# Interface mutations in a minibinder for an Escherichia coli GPW/gp25 family protein

The binder covered a partly hydrophobic helical face of the target, a GPW/gp25 family protein from Escherichia coli, and extended onto the neighbouring strands. All structures were generated by modelling, and their effects on binding were computed rather than measured.

Target sequence: MTQQYSGFNAATGNWLTDLAHLRQSVADILTTPVGTRLMRRDYGSEIPELLDAPMSPVILRLKIISAACQALAQWEPRLTLKGIDVTMQAGRAALTISGYTRGHQTTTFTIIINPRGTA

Starting binder, 93 residues: DELEELKEDIKEELKKNGAASEAVDSELDEEFDEFKNVKKKLKEMFDDDDEEGFEDEDGGKFISISSILKREEREFPKEMREFKREILAEARQ

Predicted starting complex, target first:
Amino acid sequence: MTQQYSGFNAATGNWLTDLAHLRQSVADILTTPVGTRLMRRDYGSEIPELLDAPMSPVILRLKIISAACQALAQWEPRLTLKGIDVTMQAGRAALTISGYTRGHQTTTFTIIINPRGTA
Amino acid sequence: DELEELKEDIKEELKKNGAASEAVDSELDEEFDEFKNVKKKLKEMFDDDDEEGFEDEDGGKFISISSILKREEREFPKEMREFKREILAEARQ
């Protein structure tokens, strides 16, 4: 089993493990509010803050997509993003993220993001 | 453009029905400007991704950013017309 992208040359890694790590990285980036890490205050995304703000549903969805694109471009360059769709669920955002890795394999997964200040 | 025509049509209908105000007009301007701004920003990020969606390895499909923008371009006028109806309903009390 051979890793498909440069970040995962672990001795026991395989494609499924590499995808799981990628999904975890994407989830961590998008669910971490910007300014919450002491050593990396620019790490994360604006999405948790956007979910606290009153605004038009159309504009909110587009802003969430824009914030996700910006955060992933900055913090997860190994994913080539091809699609993000957003569904609002009881004040939470369910993001369906699609794209391909450096090995040109496609992946699709969903991340749930809560508003900032929600446990 | 069509968005400017919609915005002005809403403002005119509200004025004609005694429901216009500086606050409502300002809110309409802000909402339409914000929609245009975020749409432009996304188009710049994905201008070279004018592809149709593609399938993952399991044959699943996703909606491209271009398709999502197209959907929201259809939804935004509906939201603004709903806003208009809410303001008109309040004025008729």
């Amino acid at each position: 089993m051979t890793q498909q992208y440069s970040g995962f040359n672990a001795a026991t890694g395989n494609w499924l493990t590499d995808l799981a790590h990628l999904r975890q990285s994407v989830a961590d980036i998008l669910t971490t509010p910007v300014g919450t890490r002491l050593m990396r205050r620019d790490y994360g995304s604006e999405i948790p803050e956007l979910l606290d703000a009153p605004m038009s549903p159309v504009i909110l969805r587009l802003k969430i997509i824009s914030a996700a694109c910006q955060a992933l471009a900055q913090w997860e360059p190994r994913l080539t993003l091809k699609g993000i769709d957003v569904t609002m669920q009881a004040g939470r955002a369910a993001l369906t993220i699609s794209g391909y890795t450096r090995g040109h394999q496609t992946t699709t997964f969903t991340i749930i993001i809560n508003p900032r200040g929600t446990a | 453009d069509e968005l400017e025509e919609l915005k002005e049509d809403i403002k005119e209908e509200l004025k004609k029905n005694g429901a216009a105000s500086e606050a409502v007009d300002s809110e309409l301007d802000e909402e339409f400007d914000e929609f245009k701004n975020v749409k432009k920003k996304l188009k710049e990020m994905f201008d070279d991704d004018d592809e149709e969606g593609f399938e993952d390895e399991d044959g699943g499909k996703f909606i491209s950013i271009s398709s999502i923008l197209k959907r929201e371009e259809r939804e935004f006028p509906k939201e603004m017309r709903e806003f208009k109806r809410e303001i008109l309903a309040e004025a008729r009390q």

Binder helix 2 lay along the target helix from V58 to Q70. Helix 3 met the start of that helix and target D85, while the binder's strands reached target K82 and S98. Each candidate was made from the best design so far, called the working design, and compared with it. All mutations were in the binder.

## The strand contacts and the helical face

The first candidate was D49→A/F62→H/I68→V. D49 had no stable contact, F62 lay against target K82 and S98, and I68 against target I65 and D85. The predicted hold on the target was neither appreciably tighter nor looser, and the starting binder remained the working design. A49 stayed unengaged, H62 touched target S98 and hydrogen-bonded to T108, and V68 kept only D85. Binder F46 also reached target L81, so gains may have offset losses.

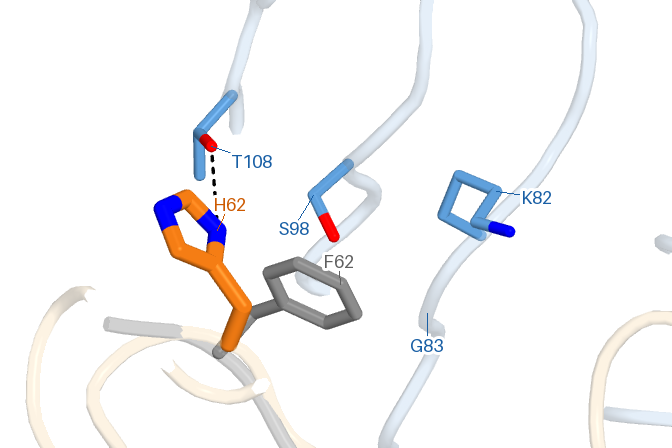
F62→H near target K82, S98 and T108, with the old side chain gray, the new one orange and target residues blue. In every panel, a dashed line is a polar contact in that particular model; the text counts only contacts that most of the models share.

F35→P/L42→E/F54→I replaced residues that covered target V58, I59 and L62 (F35), L62, I65 and S66 (L42), and K82 (F54). With these in place, the binder was predicted to underperform the working design by a wide margin. No reliable bound arrangement emerged. Proline can disrupt a helix and glutamate is costly to bury, but neither effect was isolated.

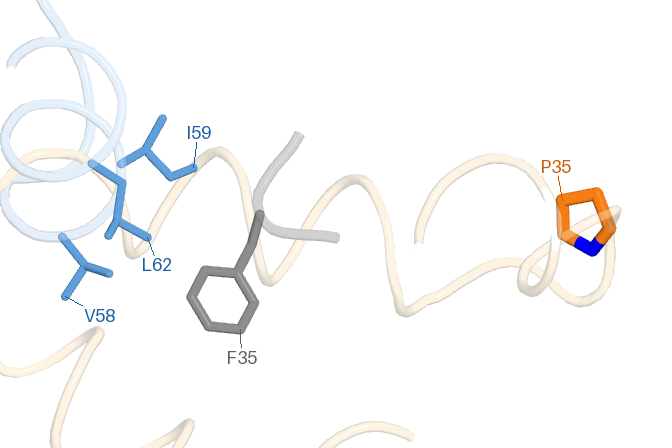
F35→P, overlaid on the earlier pose, with target V58, I59 and L62.

I68→A/E72→K/E75→K altered helix 3. Besides the contacts of I68, E72 rested on target V58 and L62 and formed a salt bridge with R61, while E75 grazed V58. The outcome was a large predicted loss of binding. The model could not place the binder with confidence. Reversing the charge opposite target R61 plausibly caused repulsion, though the other mutations may have contributed.

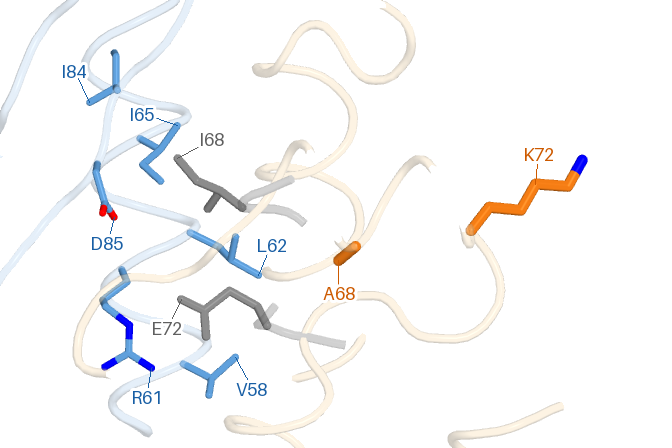
E72→K and I68→A, overlaid on the earlier pose, with target V58, R61, L62, I65 and D85.

In E31→Y/I68→Y/F76→V, the replaced E31 had only brushed target S56 and I59, I68 had touched I65 and D85, and F76 had covered V58 and I59. Binding was expected to stay level with the working design. Y31 settled against target S56 and I59, and Y68 added L62, but V76 hardly reached V58 and binder L42 lost target L62. Packing seemed to have been redistributed without net benefit.

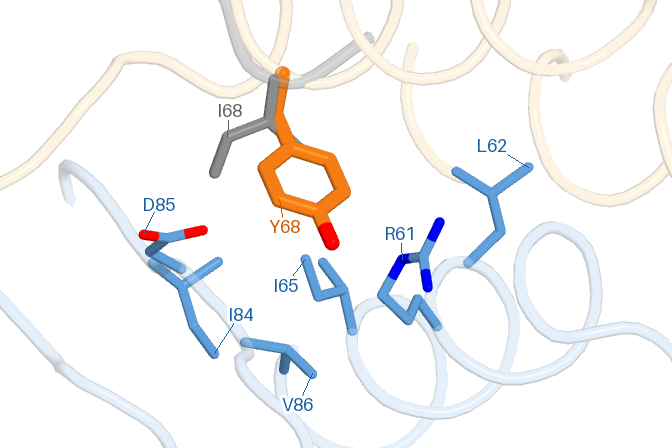
I68→Y among target R61, L62, I65 and D85.

## The two ends of the target helix

F46→H/D56→L/E79→W removed the contact of F46 with target C69, while D56 had no regular partner. E79 had touched target P57 and V58 and hydrogen-bonded to S56 and the V58 backbone. Predicted recognition was much poorer than in the working design. The binder shifted, H46 disengaged, L56 skimmed target T108, and W79 met S56 and P57 without the hydrogen bonds. Losing contacts at both ends of the target helix may have unsettled the interface.

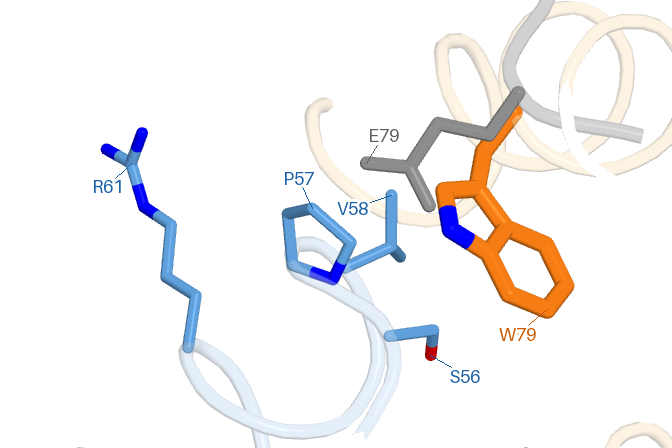
E79→W beside target S56, P57, V58 and R61.

F46→W/I68→K/E79→P changed the residues facing target C69, I65 and D85, and S56 to V58, respectively. The modelled hold on the target was looser. The binder adopted a different pose, with W46 on target T80 and neither K68 nor P79 in stable contact. Proline cannot supply glutamate's hydrogen bonds, but the rearrangement obscured individual effects.

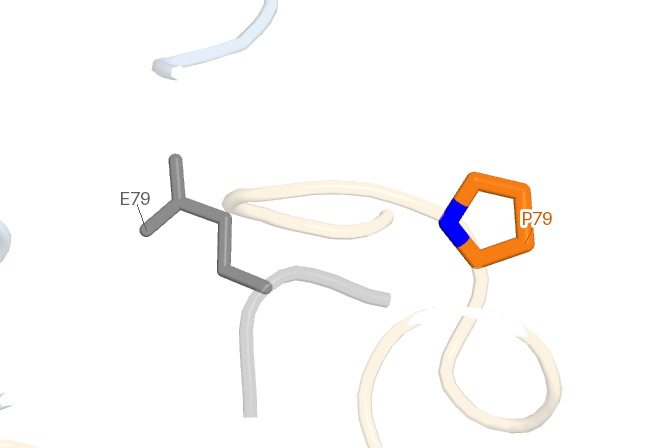
E79→P, with the old binder overlaid on the new pose and no target residue close enough to draw.

E34→V/F35→I/E79→D affected the contact of E34 with target I59 and its salt bridge to K63, the hydrophobic packing of F35, and the hydrogen bonds of E79. This candidate was predicted to fall far short of the working design. Its placement was too uncertain to assign contacts. A missing charge pair and smaller side chains around the start of the target helix offered a possible explanation.

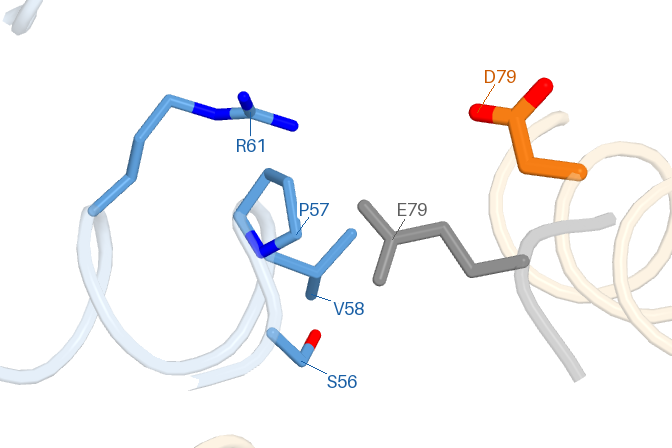
E79→D, overlaid on the earlier pose, with target S56, P57, V58 and R61.

F46→M/F62→Q/I68→H replaced hydrophobic residues resting on target C69, on K82 and S98, and on I65 and D85, respectively. The result was a large loss of predicted binding. M46 made no lasting contact, Q62 touched target S98 and T108, and H68 kept only I65. Every candidate that replaced F46 had fared worse, suggesting that its ring mattered, although it was never mutated alone.

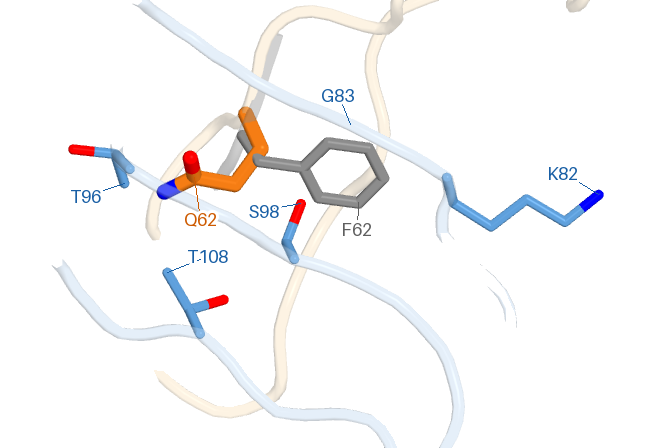
F62→Q near target K82, T96, S98 and T108.

## Helix 2 along the target helix

K41→F replaced a lysine that hydrogen-bonded to target Q70. Binding was expected to remain about the same. F41 lay against target S66 and Q70, so ring packing apparently compensated for the hydrogen bond on this polar patch. The mutation was not retained.

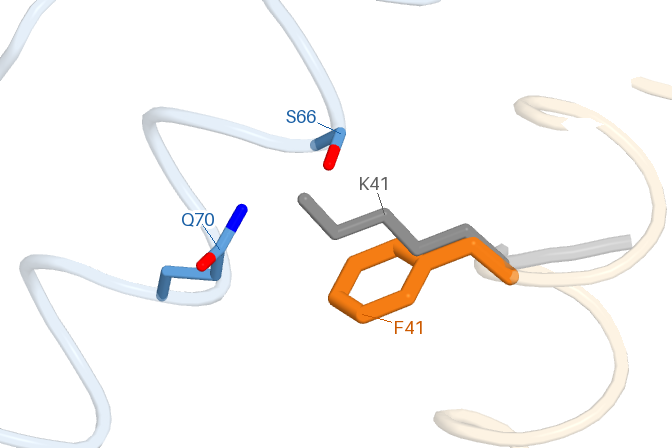
K41→F beside target S66 and Q70.

L42→K replaced the leucine resting on target L62, I65 and S66. Predicted recognition was far poorer than in the working design. No dependable pose was found. Together with the earlier candidate containing L42→E, this suggested that the largely nonpolar site accepted neither charge, probably because a charged group would lose its surrounding water without finding a partner.

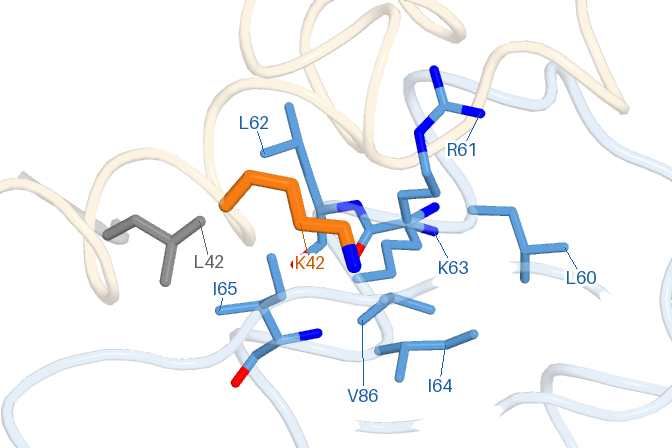
L42→K, overlaid on the earlier pose, with target residues including L62, K63 and I65.

## The start of the target helix

E79→L removed the carboxylate that hydrogen-bonded to target S56 and the V58 backbone. The predicted hold loosened. L79 still touched target P57 and V58 but could form neither bond. Binder E31 picked up target S56, while F76 lost I59. Exposed backbone NH groups at the start of a helix favor an acceptor, which probably explained why packing alone was insufficient.

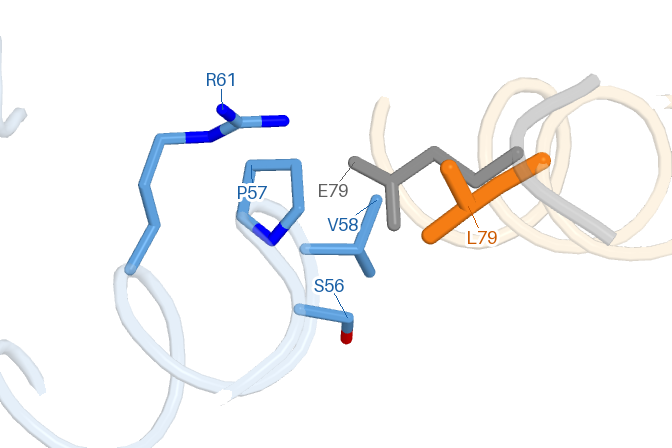
E79→L beside target S56, P57 and V58.

E79→D shortened the same side chain while keeping its charge. The binder was predicted to underperform the working design. D79 retained target P57 and the V58 backbone bond, but lost the S56 bond and the packing on V58. Reach therefore seemed to matter as well as charge. The loss was milder than with E34→V/F35→I/E79→D, implying that one or both helix 2 mutations had added to that decline.

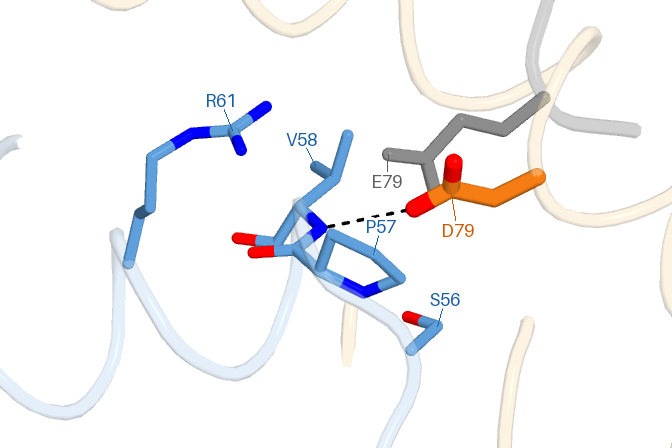
E79→D beside target S56, P57 and V58.

## The hydrophobic patch and the adjoining strands

V38→L enlarged a residue touching target L62 and K63. The outcome was a predicted gain in binding, and this candidate became the working design. L38 kept those contacts and extended to target I59. Binder K41 gained a hydrogen bond to target S66, although I68 lost target I65 and F76 lost I59. Leucine probably filled the hydrophobic patch more fully, and it also suits a helix better than valine.

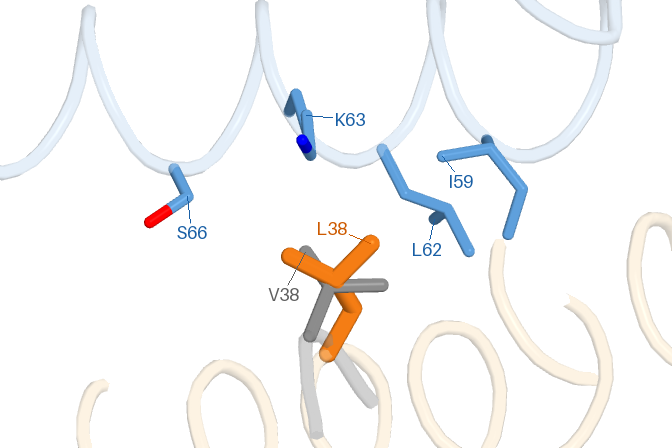
V38→L among target I59, L62, K63 and S66.

F35→Y/S64→T/I68→V followed on that background. F35 covered target V58, I59 and L62, S64 had no stable contact, and I68 touched D85. Binding was expected to increase, and all three mutations were carried forward. Y35 kept target V58 and L62, T64 grazed K82 and G83, and V68 stayed on D85. Binder F62 spread onto target G99, Y100 and T106, while F54 lost K82 and E72 lost L62. Closer seating on the target strands may have accounted for the gain, but no single mutation could be credited.

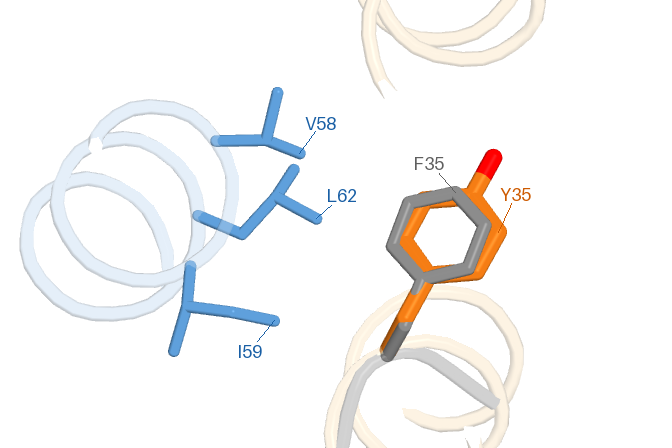
F35→Y beside target V58, I59 and L62.

K61→G removed the side chain of a strand residue whose backbone hydrogen-bonded to target T108. Predicted recognition was about equal to that of the working design. G61 made only glancing contact with target S98 and T108, suggesting that neither the lysine nor that bond was essential. K61 was kept.

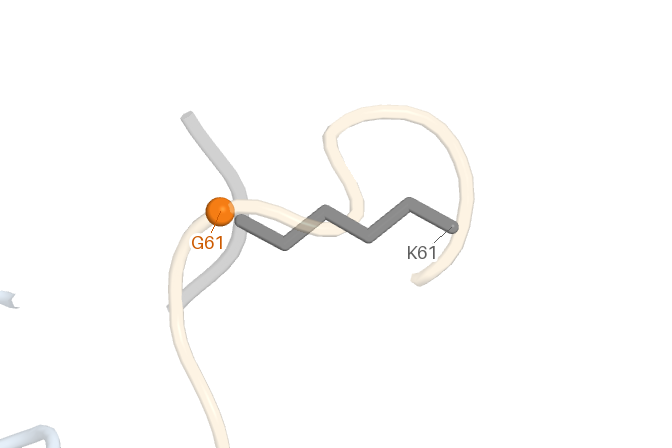
K61→G, with no target residue close enough to draw.

## The binder surface and helix 3

F83→R changed a helix 3 residue with no consistent target contact. The modelled hold was essentially unchanged. R83 found no partner either, which probably explained why exchanging a ring for a charge mattered so little. It was not adopted.

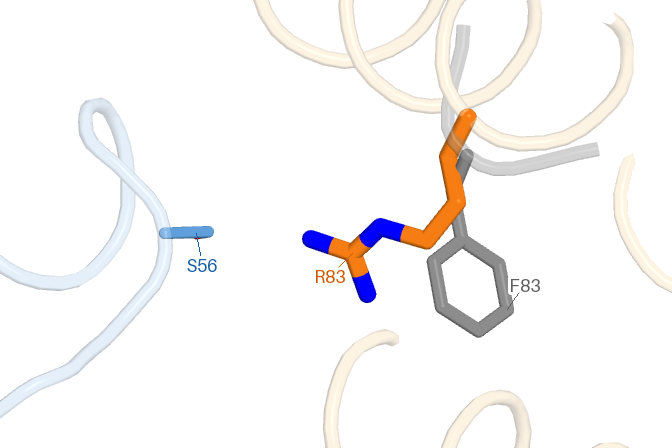
F83→R with target S56.

K7→Q neutralized a helix 1 residue that did not engage the target. The candidate was predicted to match the working design and was set aside. Q7 also stayed out of the interface. Binder I63 lost its contact with target T96, with no evident link to the mutation.

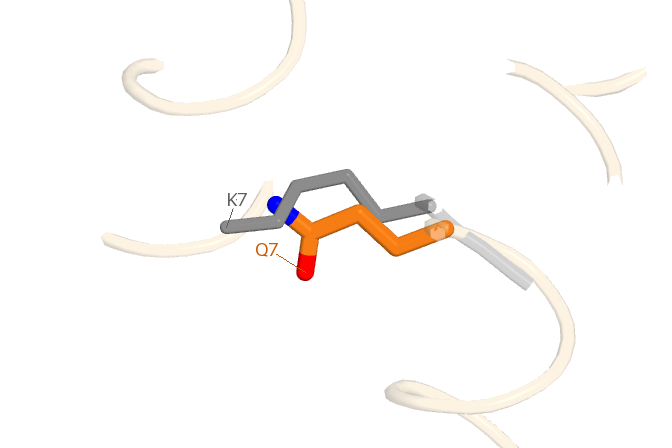
K7→Q, with no target residue close enough to draw.

E57→A removed a loop charge that had no stable target partner. There was no real change in predicted binding, and E57 was kept. A57 likewise made no lasting contact, consistent with a position that contributed little.

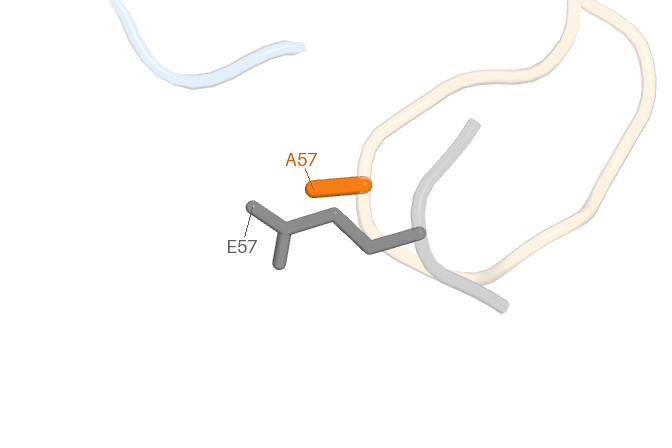
E57→A, with no target residue close enough to draw.

E72→D shortened the residue that touched target V58 and paired with R61. Binding was expected to decrease relative to the working design. D72 preserved both interactions, although binder E31 lost its hydrogen bond to target S56. The contacts did not clearly explain the decline; strained geometry or aspartate's lower helix propensity may have contributed.

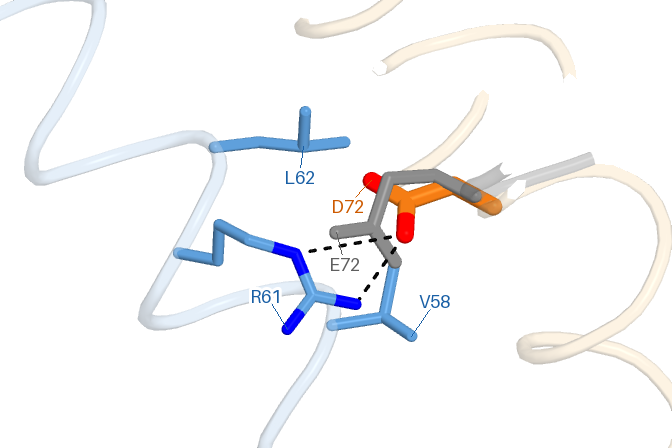
E72→D near target V58, R61 and L62.

## What the predictions favored

The best design carried F35→Y/V38→L/S64→T/I68→V. It was predicted to bind better than the starting binder, and its interface was modelled with confidence.

Final binder: DELEELKEDIKEELKKNGAASEAVDSELDEEFDEYKNLKKKLKEMFDDDDEEGFEDEDGGKFITISSVLKREEREFPKEMREFKREILAEARQ

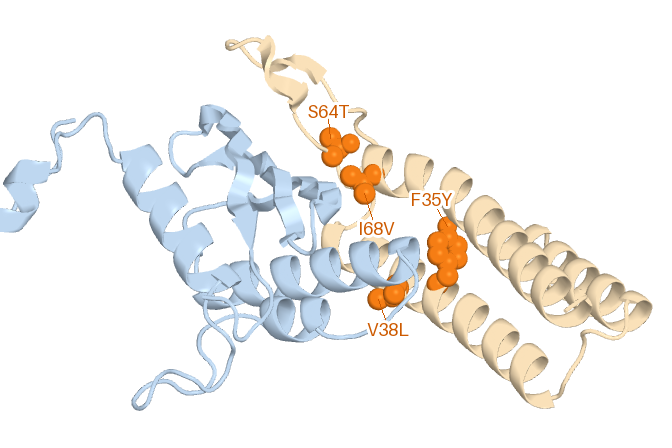
The final complex, with the target pale blue, the binder pale orange and side chains that differ from the start as orange spheres.

The predictions favored a hydrophobic face on binder helix 2 against target V58, I59, L62 and I65, with an aromatic residue at 35 and leucine at 38 and 42. Of these, only V38→L was shown to help by itself. Phenylalanine at 46 appeared to suit target C69, L81 and K82, on evidence from combined mutations.

Around this core, glutamate was preferred at binder position 79, by the start of the target helix, and at 72, opposite target R61. Binder E34 and R71 paired with target K63 and D85, though neither was tested alone. On the target strands, binder F62 provided broad packing, while binder I63 and I65 made backbone hydrogen bonds to target G83 and K82.

Binder positions 7, 41, 57, 61 and 83 tolerated the substitutions tried, and valine sufficed at 68. The predictions argued against charge at 42, shorter acids at 72 or 79, and loss of the carboxylate at 79. Less directly, they also disfavored proline in the contacting helices and a positive charge at 72 facing target R61.